# Designing a minibinder for a putative gamma-glutamylcyclotransferase

A tyrosine near the end of the target chain offers a binder both a broad ring to lean on and a hydroxyl for hydrogen bonding. It belongs to a putative gamma-glutamylcyclotransferase from Gammaproteobacteria, here paired with an 84-residue helical minibinder. All structures and binding effects are computed, not measured, and may be mistaken.

Target sequence: MSAHLFTYGTLEVPEVFAAITGRQITGFAAKLPGYARYYLQGAAYPGIVTMPGASLQGTLYLDLDATTHKKIDHYEDTCYEKRQVTVRLDDGQELTALAYVIPEDKSHLLSSRRWDRQQFIEQHLENFLRYLR

Starting binder: DDRRRRRYSPDEIIFYLDEFRKIQKVLLGRYKDHGHHDDELGYLAKKLSKLFQKIYDNRHHNDDDLLDDIEEAEELLEEIAARV

The two are predicted to dock like this:
């Protein structure tokens, strides 16, 4: 079954997405209202949890097939729940997508640090891509 | 080479290790797609995994030995990448 996927971390980078899935797919800018993004406790990457009034910016990949979703599931940690969410594109269009979220009853897995995408992009992304080229 | 070496917080070390582990998974997955057996690649992957644990265990020390271990991990990743 195919479905859209909303991403908010390393999978937003097209080269990372291609390295993991074997597919080159153009992603689109999208917002996910009602969620906030934090570092996972003891981990180097983020999780998201419901938070009324919050919103976060990410990348939407359209219509990914089941094989692609399985490869991404293997890459992601088991602490996430894959959940249907409503995302908003820049033109105001709303779409249903899947996203990897931290369930509310597991919010203790998140630190109190807001995940800083620009800092990680500047400090780590180029090194990550160097090895995957 | 009196350049000031970058120091890492324990949280930055954890981020590095998670990213390196994910890179290793991707590279080894690419290799397995070809169906060839390569004992040296298996050895390198095990050596790298042990080094990740050493870096994790020492993440609070913030010393040159930790920085040396991080550089060795990068070199092992490069060696694995060259073989796949």
């Amino acid at each position: 079954m195919s479905a859209h996927l909303f991403t908010y971390g390393t999978l937003e980078v097209p080269e990372v997405f291609a390295a993991i899935t074997g597919r080159q797919i153009t992603g689109f800018a999208a917002k996910l209202p009602g969620y906030a993004r934090y570092y996972l406790q003891g981990a180097a990457y983020p999780g998201i949890v419901t938070m009324p009034g919050a919103s976060l910016q990410g990348t939407l990949y359209l219509d990914l097939d089941a094989t692609t979703h399985k490869k991404i599931d293997h890459y992601e940690d088991t602490c996430y729940e894959k959940r249907q969410v409503t995302v908003r594109l820049d033109d105001g269009q709303e779409l249903t997508a899947l996203a990897y979220v931290i369930p509310e009853d597991k919010s203790h897995l998140l630190s109190s640090r807001r995940w800083d995408r620009q800092q990680f992009i500047e400090q780590h992304l180029e090194n990550f891509l160097r090895y995957l080229r | 080479d009196d350049r000031r070496r970058r120091r890492y917080s324990p949280d930055e070390i954890i981020f590095y290790l998670d990213e390196f582990r994910k890179i290793q998974k991707v590279l080894l997955g690419r290799y397995k797609d070809h169906g060839h057996h390569d004992d040296e690649l298996g050895y390198l992957a095990k050596k790298l995994s042990k080094l990740f644990q050493k870096i994790y265990d020492n993440r609070h020390h913030n010393d040159d030995d930790l920085l040396d271990d991080i550089e060795e991990a990068e070199e092992l990743l490069e060696e694995i990448a060259a073989r796949v």

Each mutant is made from the running best, initially the starting binder.

## D11->E + F15->Q + F20->D

Q: In binder helix 1, F15 rests against target A44 and H124, F20 grazes target Y131, and D11 has no steady partner. Do these substitutions make a weaker binder?

A: Yes, it is predicted to be far weaker, with no reliable bound arrangement. Exchanging two aromatic rings for polar groups may remove too much hydrophobic surface, though their effects cannot be separated.

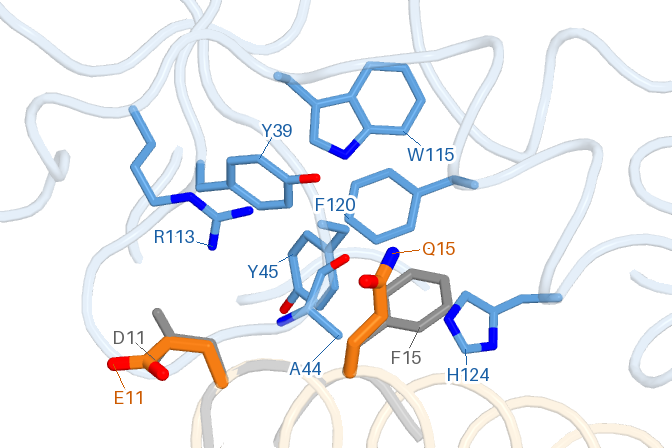
F15->Q and D11->E near target A44 and H124, with old side chains gray, new ones orange and target residues blue. Here and below, any dashes link polar atoms that lie close in one sampled model; only those that persist from model to model count as bonds in the text.

## F15->Q + I23->A

Q: Binder F15 meets target A44 and H124, while I23 nestles among target F128, Y131 and L132. Does this pair disrupt association?

A: Yes, modelled association is disrupted, and the binder's placement becomes uncertain. Thinning two hydrophobic contacts with nothing added in compensation is a plausible cause.

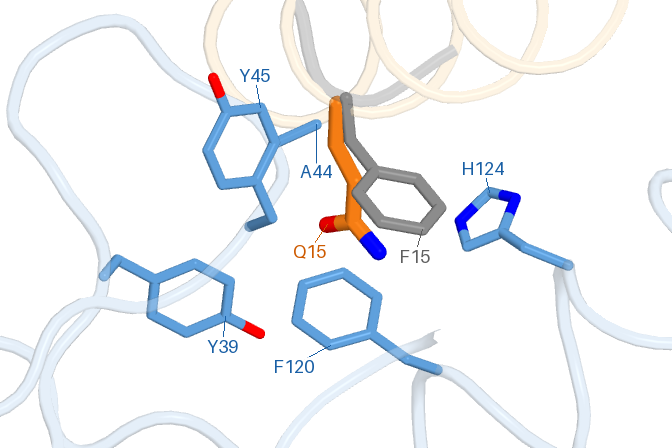
F15->Q near target A44, Y45 and H124.

## D18->V + K22->V + K25->S

Q: Binder D18 and K22 lie against target Y45. K22 also touches target Y75 and hydrogen-bonds to its backbone, as K25 does to the backbone of target H74. Would these substitutions compromise the hold?

A: Yes, severely, according to the prediction, which finds no dependable fit. Valine cannot donate a side-chain hydrogen bond, and serine probably lacks lysine's reach.

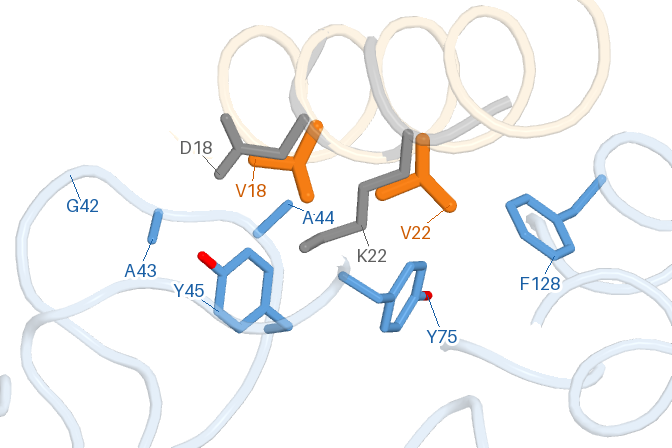
D18->V and K22->V near target Y45 and Y75.

## E12->S + F15->I + K22->V

Q: Binder E12 has no steady contact, F15 touches target A44 and H124, and K22 spans target Y45 and Y75. How does this mutant change binding?

A: It sharply erodes predicted binding, leaving no trustworthy complex. Losing the lysine's bond to the target backbone is again a suspect, though isoleucine at 15 may also fit poorly.

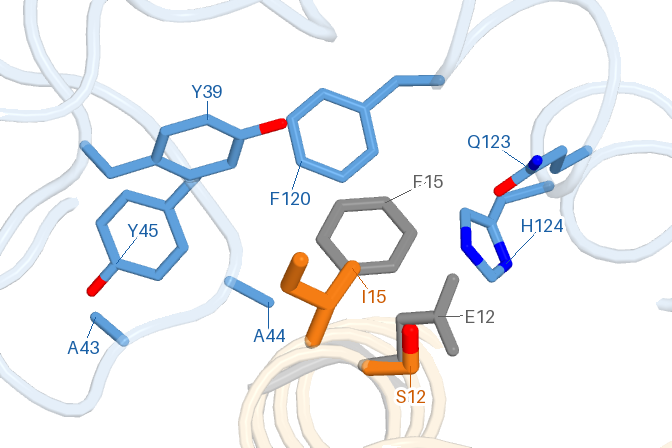
F15->I and E12->S near target A44, Q123 and H124.

## K22->E + K25->Y + E74->K

Q: Binder K22 and K25 bond to the backbone of target Y75 and H74. Binder E74, in helix 3, brushes target R130 and Y131. Is this mutant worth synthesizing for tighter binding?

A: No, it is expected to bind far worse, and its position is unresolved. Glutamate cannot donate to a backbone carbonyl, and the charge reversals may bring repulsion from target D77 and R130.

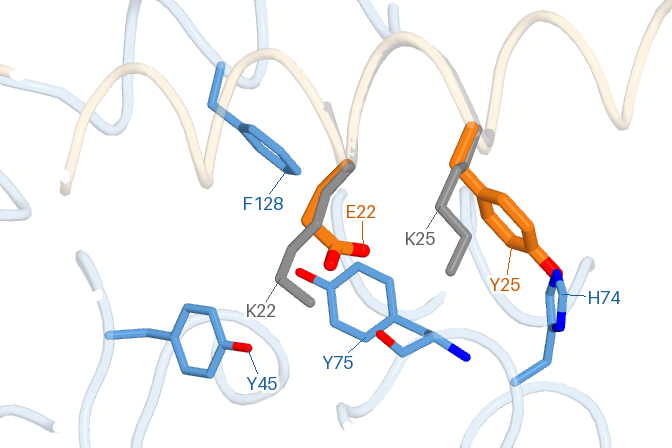
K22->E and K25->Y near target Y45, H74 and Y75.

## K22->Q + R30->V + E74->K

Q: Binder K22 engages target Y45 and Y75, R30 touches target L132 and bonds to its backbone, and E74 skims target R130 and Y131. Is this mutant worse than the running best?

A: Yes, computed binding is much worse, without a clear docking position. Every mutant replacing K22 fares badly, suggesting that its length and charge matter, but none changes it alone.

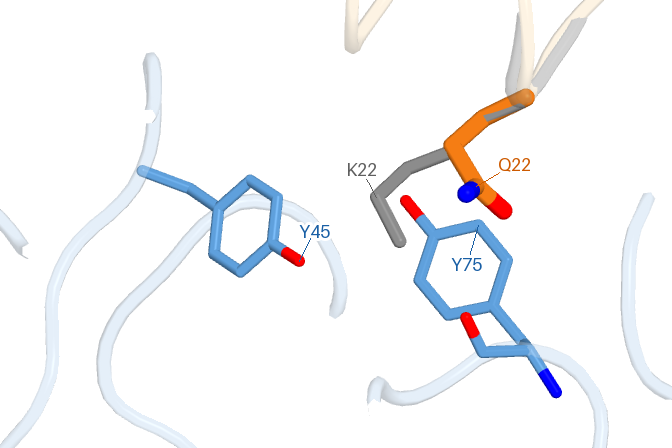
K22->Q near target Y45 and Y75.

## R21->I + L77->E

Q: Binder R21 has no lasting target contact, while L77 in helix 3 leans on target Y131. Does this pair make the binder weaker?

A: Yes, far weaker in the prediction, with no settled interface. A carboxylate is probably a poor replacement for leucine against an aromatic ring, and either substitution could also disturb the binder's fold.

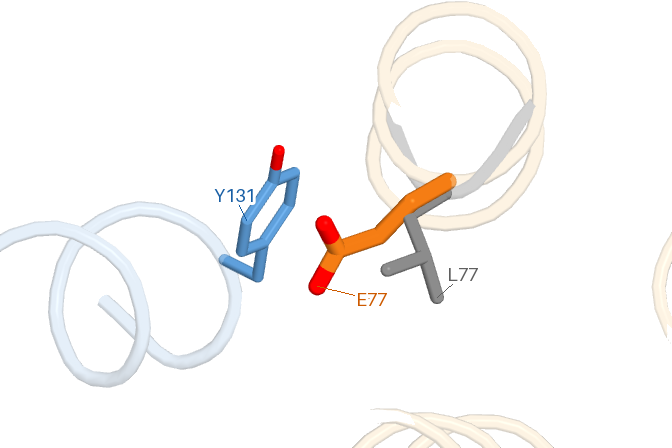
L77->E near target Y131.

## I14->L + F15->Q + E19->L

Q: In helix 1, binder I14 touches target G42, F15 meets target A44 and H124, and E19 has no steady partner. Do these substitutions disrupt association?

A: No, predicted association is promoted, and this becomes the running best. L19 settles against target Y45, H124 and F128. Q15 touches target A43 and A44 and bonds to the A43 backbone, while L14 stays on G42. Elsewhere, binder K25 gains a bond to the backbone of target E76, and A81 meets target Y131.

Leucine likely suits the aromatic patch better than glutamate. That may explain why F15->Q, present in two losing mutants, is accommodated here.

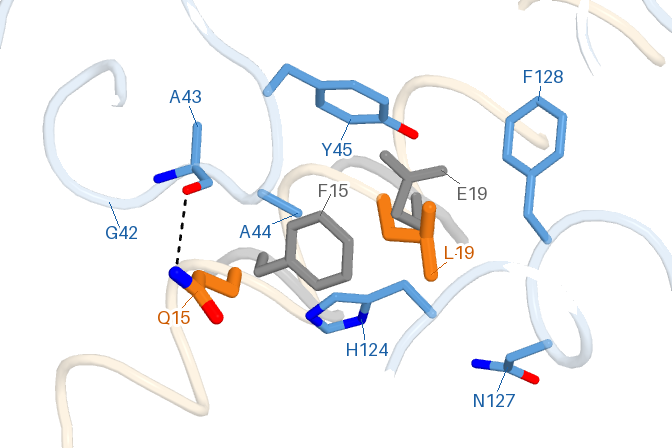
F15->Q and E19->L near target A43, Y45, H124 and F128.

## L14->Y + R30->P + L77->V

Q: Binder L14 rests on target G42, and L77 on target Y131. R30 touches target L132 and bonds to the backbones of target A19 and L132. Would this mutant compromise the hold?

A: Yes, the modelled hold is badly compromised, and no convincing placement emerges. Proline cannot make arginine's bonds and may distort helix 1, though the other substitutions could contribute.

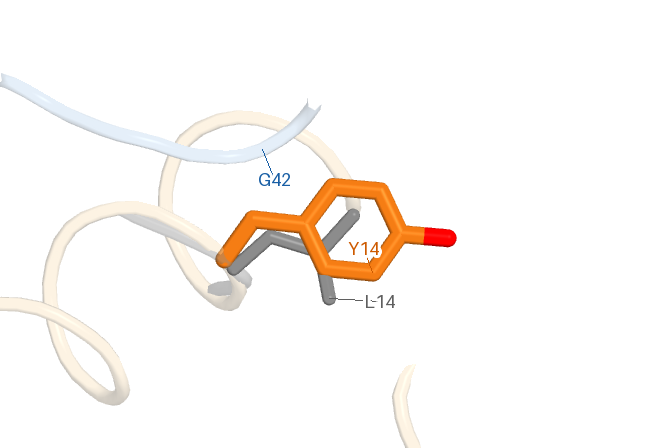
L14->Y near target G42.

## D11->E + D18->N

Q: Binder D11 lacks a steady contact, and D18 lies against target A43 and Y45, close to target D77. How does this pair change binding?

A: It boosts predicted binding, and both substitutions carry forward. N18 keeps the Y45 contact and bonds to the backbone of target G42, which E11 only grazes. The neutral amide probably relieves repulsion from D77 while supplying a hydrogen-bond donor.

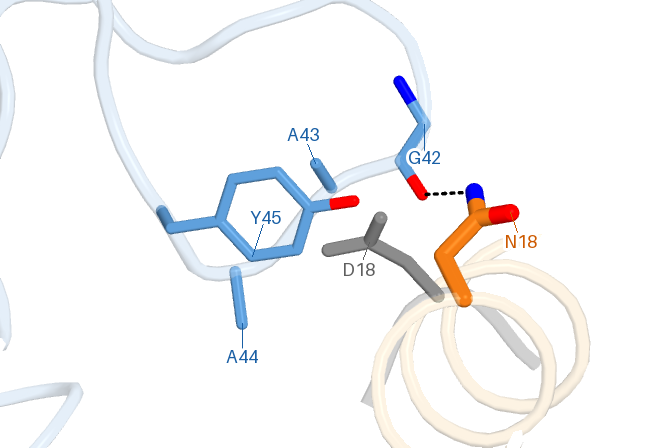
D18->N near target G42 and Y45.

## G29->E + H61->N

Q: Binder G29 in helix 1 scarcely reaches target H74, and H61 sits in a loop without steady target contact. Is this mutant worth making for tighter binding?

A: Probably not, as computed binding looks about the same, so the running best stands. E29 touches and hydrogen-bonds to H74, but the cost of stripping water from a carboxylate may cancel the benefit.

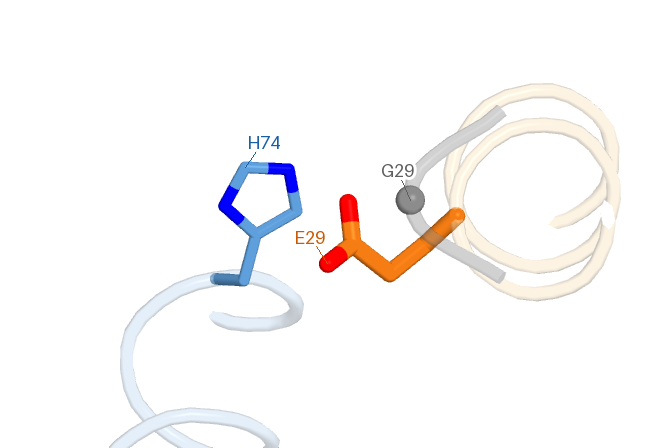
G29->E near target H74.

## I13->V + D33->E + K54->R

Q: Binder I13 and D33 in helix 1 and K54 in helix 2 all lack steady target contacts. Is this mutant worse at binding than the running best?

A: No, it is predicted to be better and takes its place. E33 forms a salt bridge with target K71, plausibly through glutamate's extra reach, while binder K25 stops resting on target H74. V13 and R54 gain no contacts, but indirect contributions remain possible.

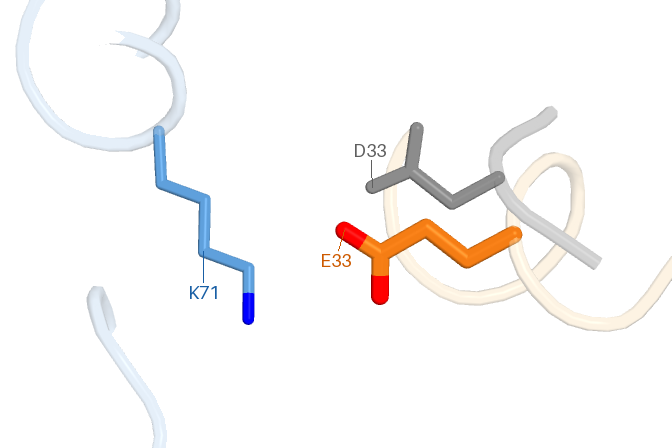
D33->E near target K71.

## H61->K

Q: Binder loop residue H61 has no regular partner on the target. Does lysine here make a weaker binder?

A: No, predicted binding is essentially unchanged, and the substitution is not kept. Binder E74 now rests on target Y131, but K61 stays off the interface, which probably explains the indifference.

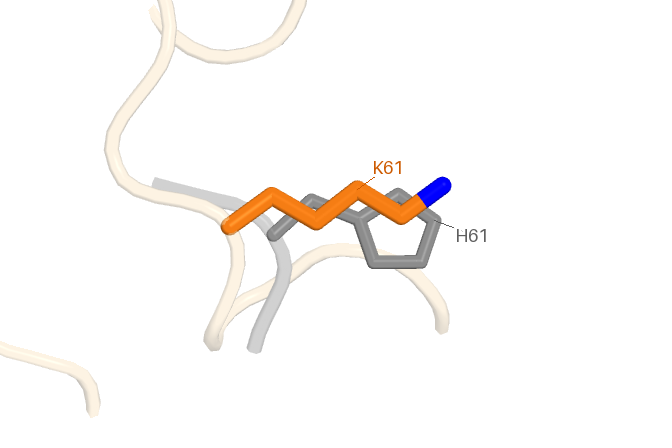
H61->K, with no target residue close enough to draw.

## I23->A + G29->L

Q: Binder I23 touches target F128, Y131 and L132, while G29 now has no steady contact. Does this pair disrupt association?

A: No, modelled association improves, giving a new running best. L29 lies against target H74, and A23 retains only Y131. Binder L27 and R30 lose their packing against L132, but L19 gains target F120, F20 gains Y131, and K22 gains F128.

Alanine may let helix 1 reseat while leucine adds surface. I23->A also appears in an earlier losing mutant, so it may need support from L19 or L29.

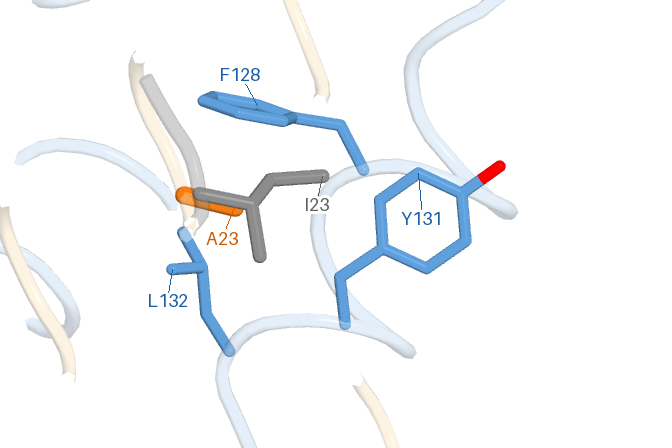
I23->A near target F128, Y131 and L132.

## D69->A

Q: Binder D69 in helix 3 makes no sustained target contact. Would alanine compromise the hold?

A: Unlikely; the hold is predicted to tighten, and the substitution is kept. A69 has no steady partner either, so contacts do not explain the gain. Alanine's preference for helices may stabilize the binder.

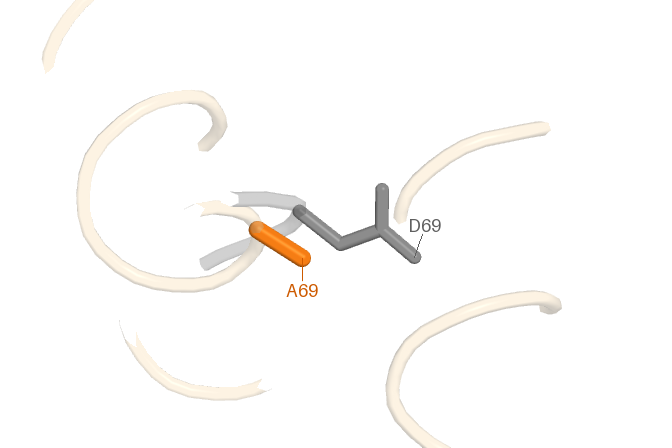
D69->A, with no target residue near enough to show.

## E74->Y + E78->Y + A81->Y

Q: In binder helix 3, E74 touches and hydrogen-bonds to target Y131, E78 forms a salt bridge with target R130, and A81 brushes target Y131, L132 and R133. How do three tyrosines change binding?

A: They greatly erode predicted binding, with no credible complex, and are not kept. The rings remove the salt bridge and may crowd the end of the target chain.

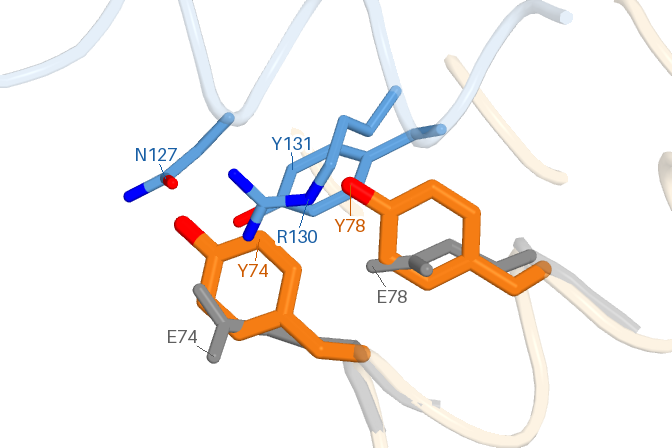
E74->Y and E78->Y near target N127, R130 and Y131.

## The final design

The overall best carries D11->E + I13->V + I14->L + F15->Q + D18->N + E19->L + I23->A + G29->L + D33->E + K54->R + D69->A. It is predicted to bind far better than the start, with a confidently modelled interface.

Final sequence: DDRRRRRYSPEEVLQYLNLFRKAQKVLLLRYKEHGHHDDELGYLAKKLSKLFQRIYDNRHHNDDDLLDAIEEAEELLEEIAARV

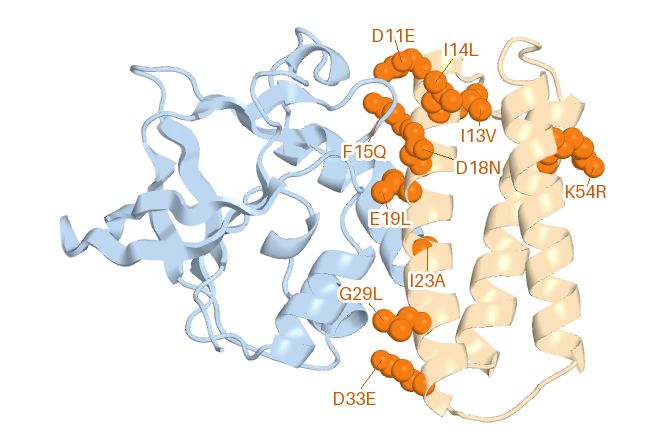
The final complex, with the target pale blue, the binder pale orange and side chains that differ from the start as orange spheres.

## What this target wants

The predictions favor a hydrophobic center on binder helix 1. L19 sits among target Y45, F120, H124 and F128, V26 meets target I20, Y75 and L132, and L29 covers target H74. With that support, a small alanine fits at 23.

Around this center, they favor side chains that donate hydrogen bonds to the target backbone: neutral amides at binder 15 and 18 for target A43 and G42, and long, positive side chains at 22, 25 and 30. K22 also pairs with target D77. Glutamate at 33 may help, though its bridge to target K71 does not persist in the final model.

On helix 3, the preferred pattern is L77 and E74 against target Y131, with E78 paired to target R130. The predictions argue against replacing binder K22, placing acids at 18, 19 or 77, putting proline at 30, or loading helix 3 with tyrosines. These lessons come from combined substitutions, so each remains an inference.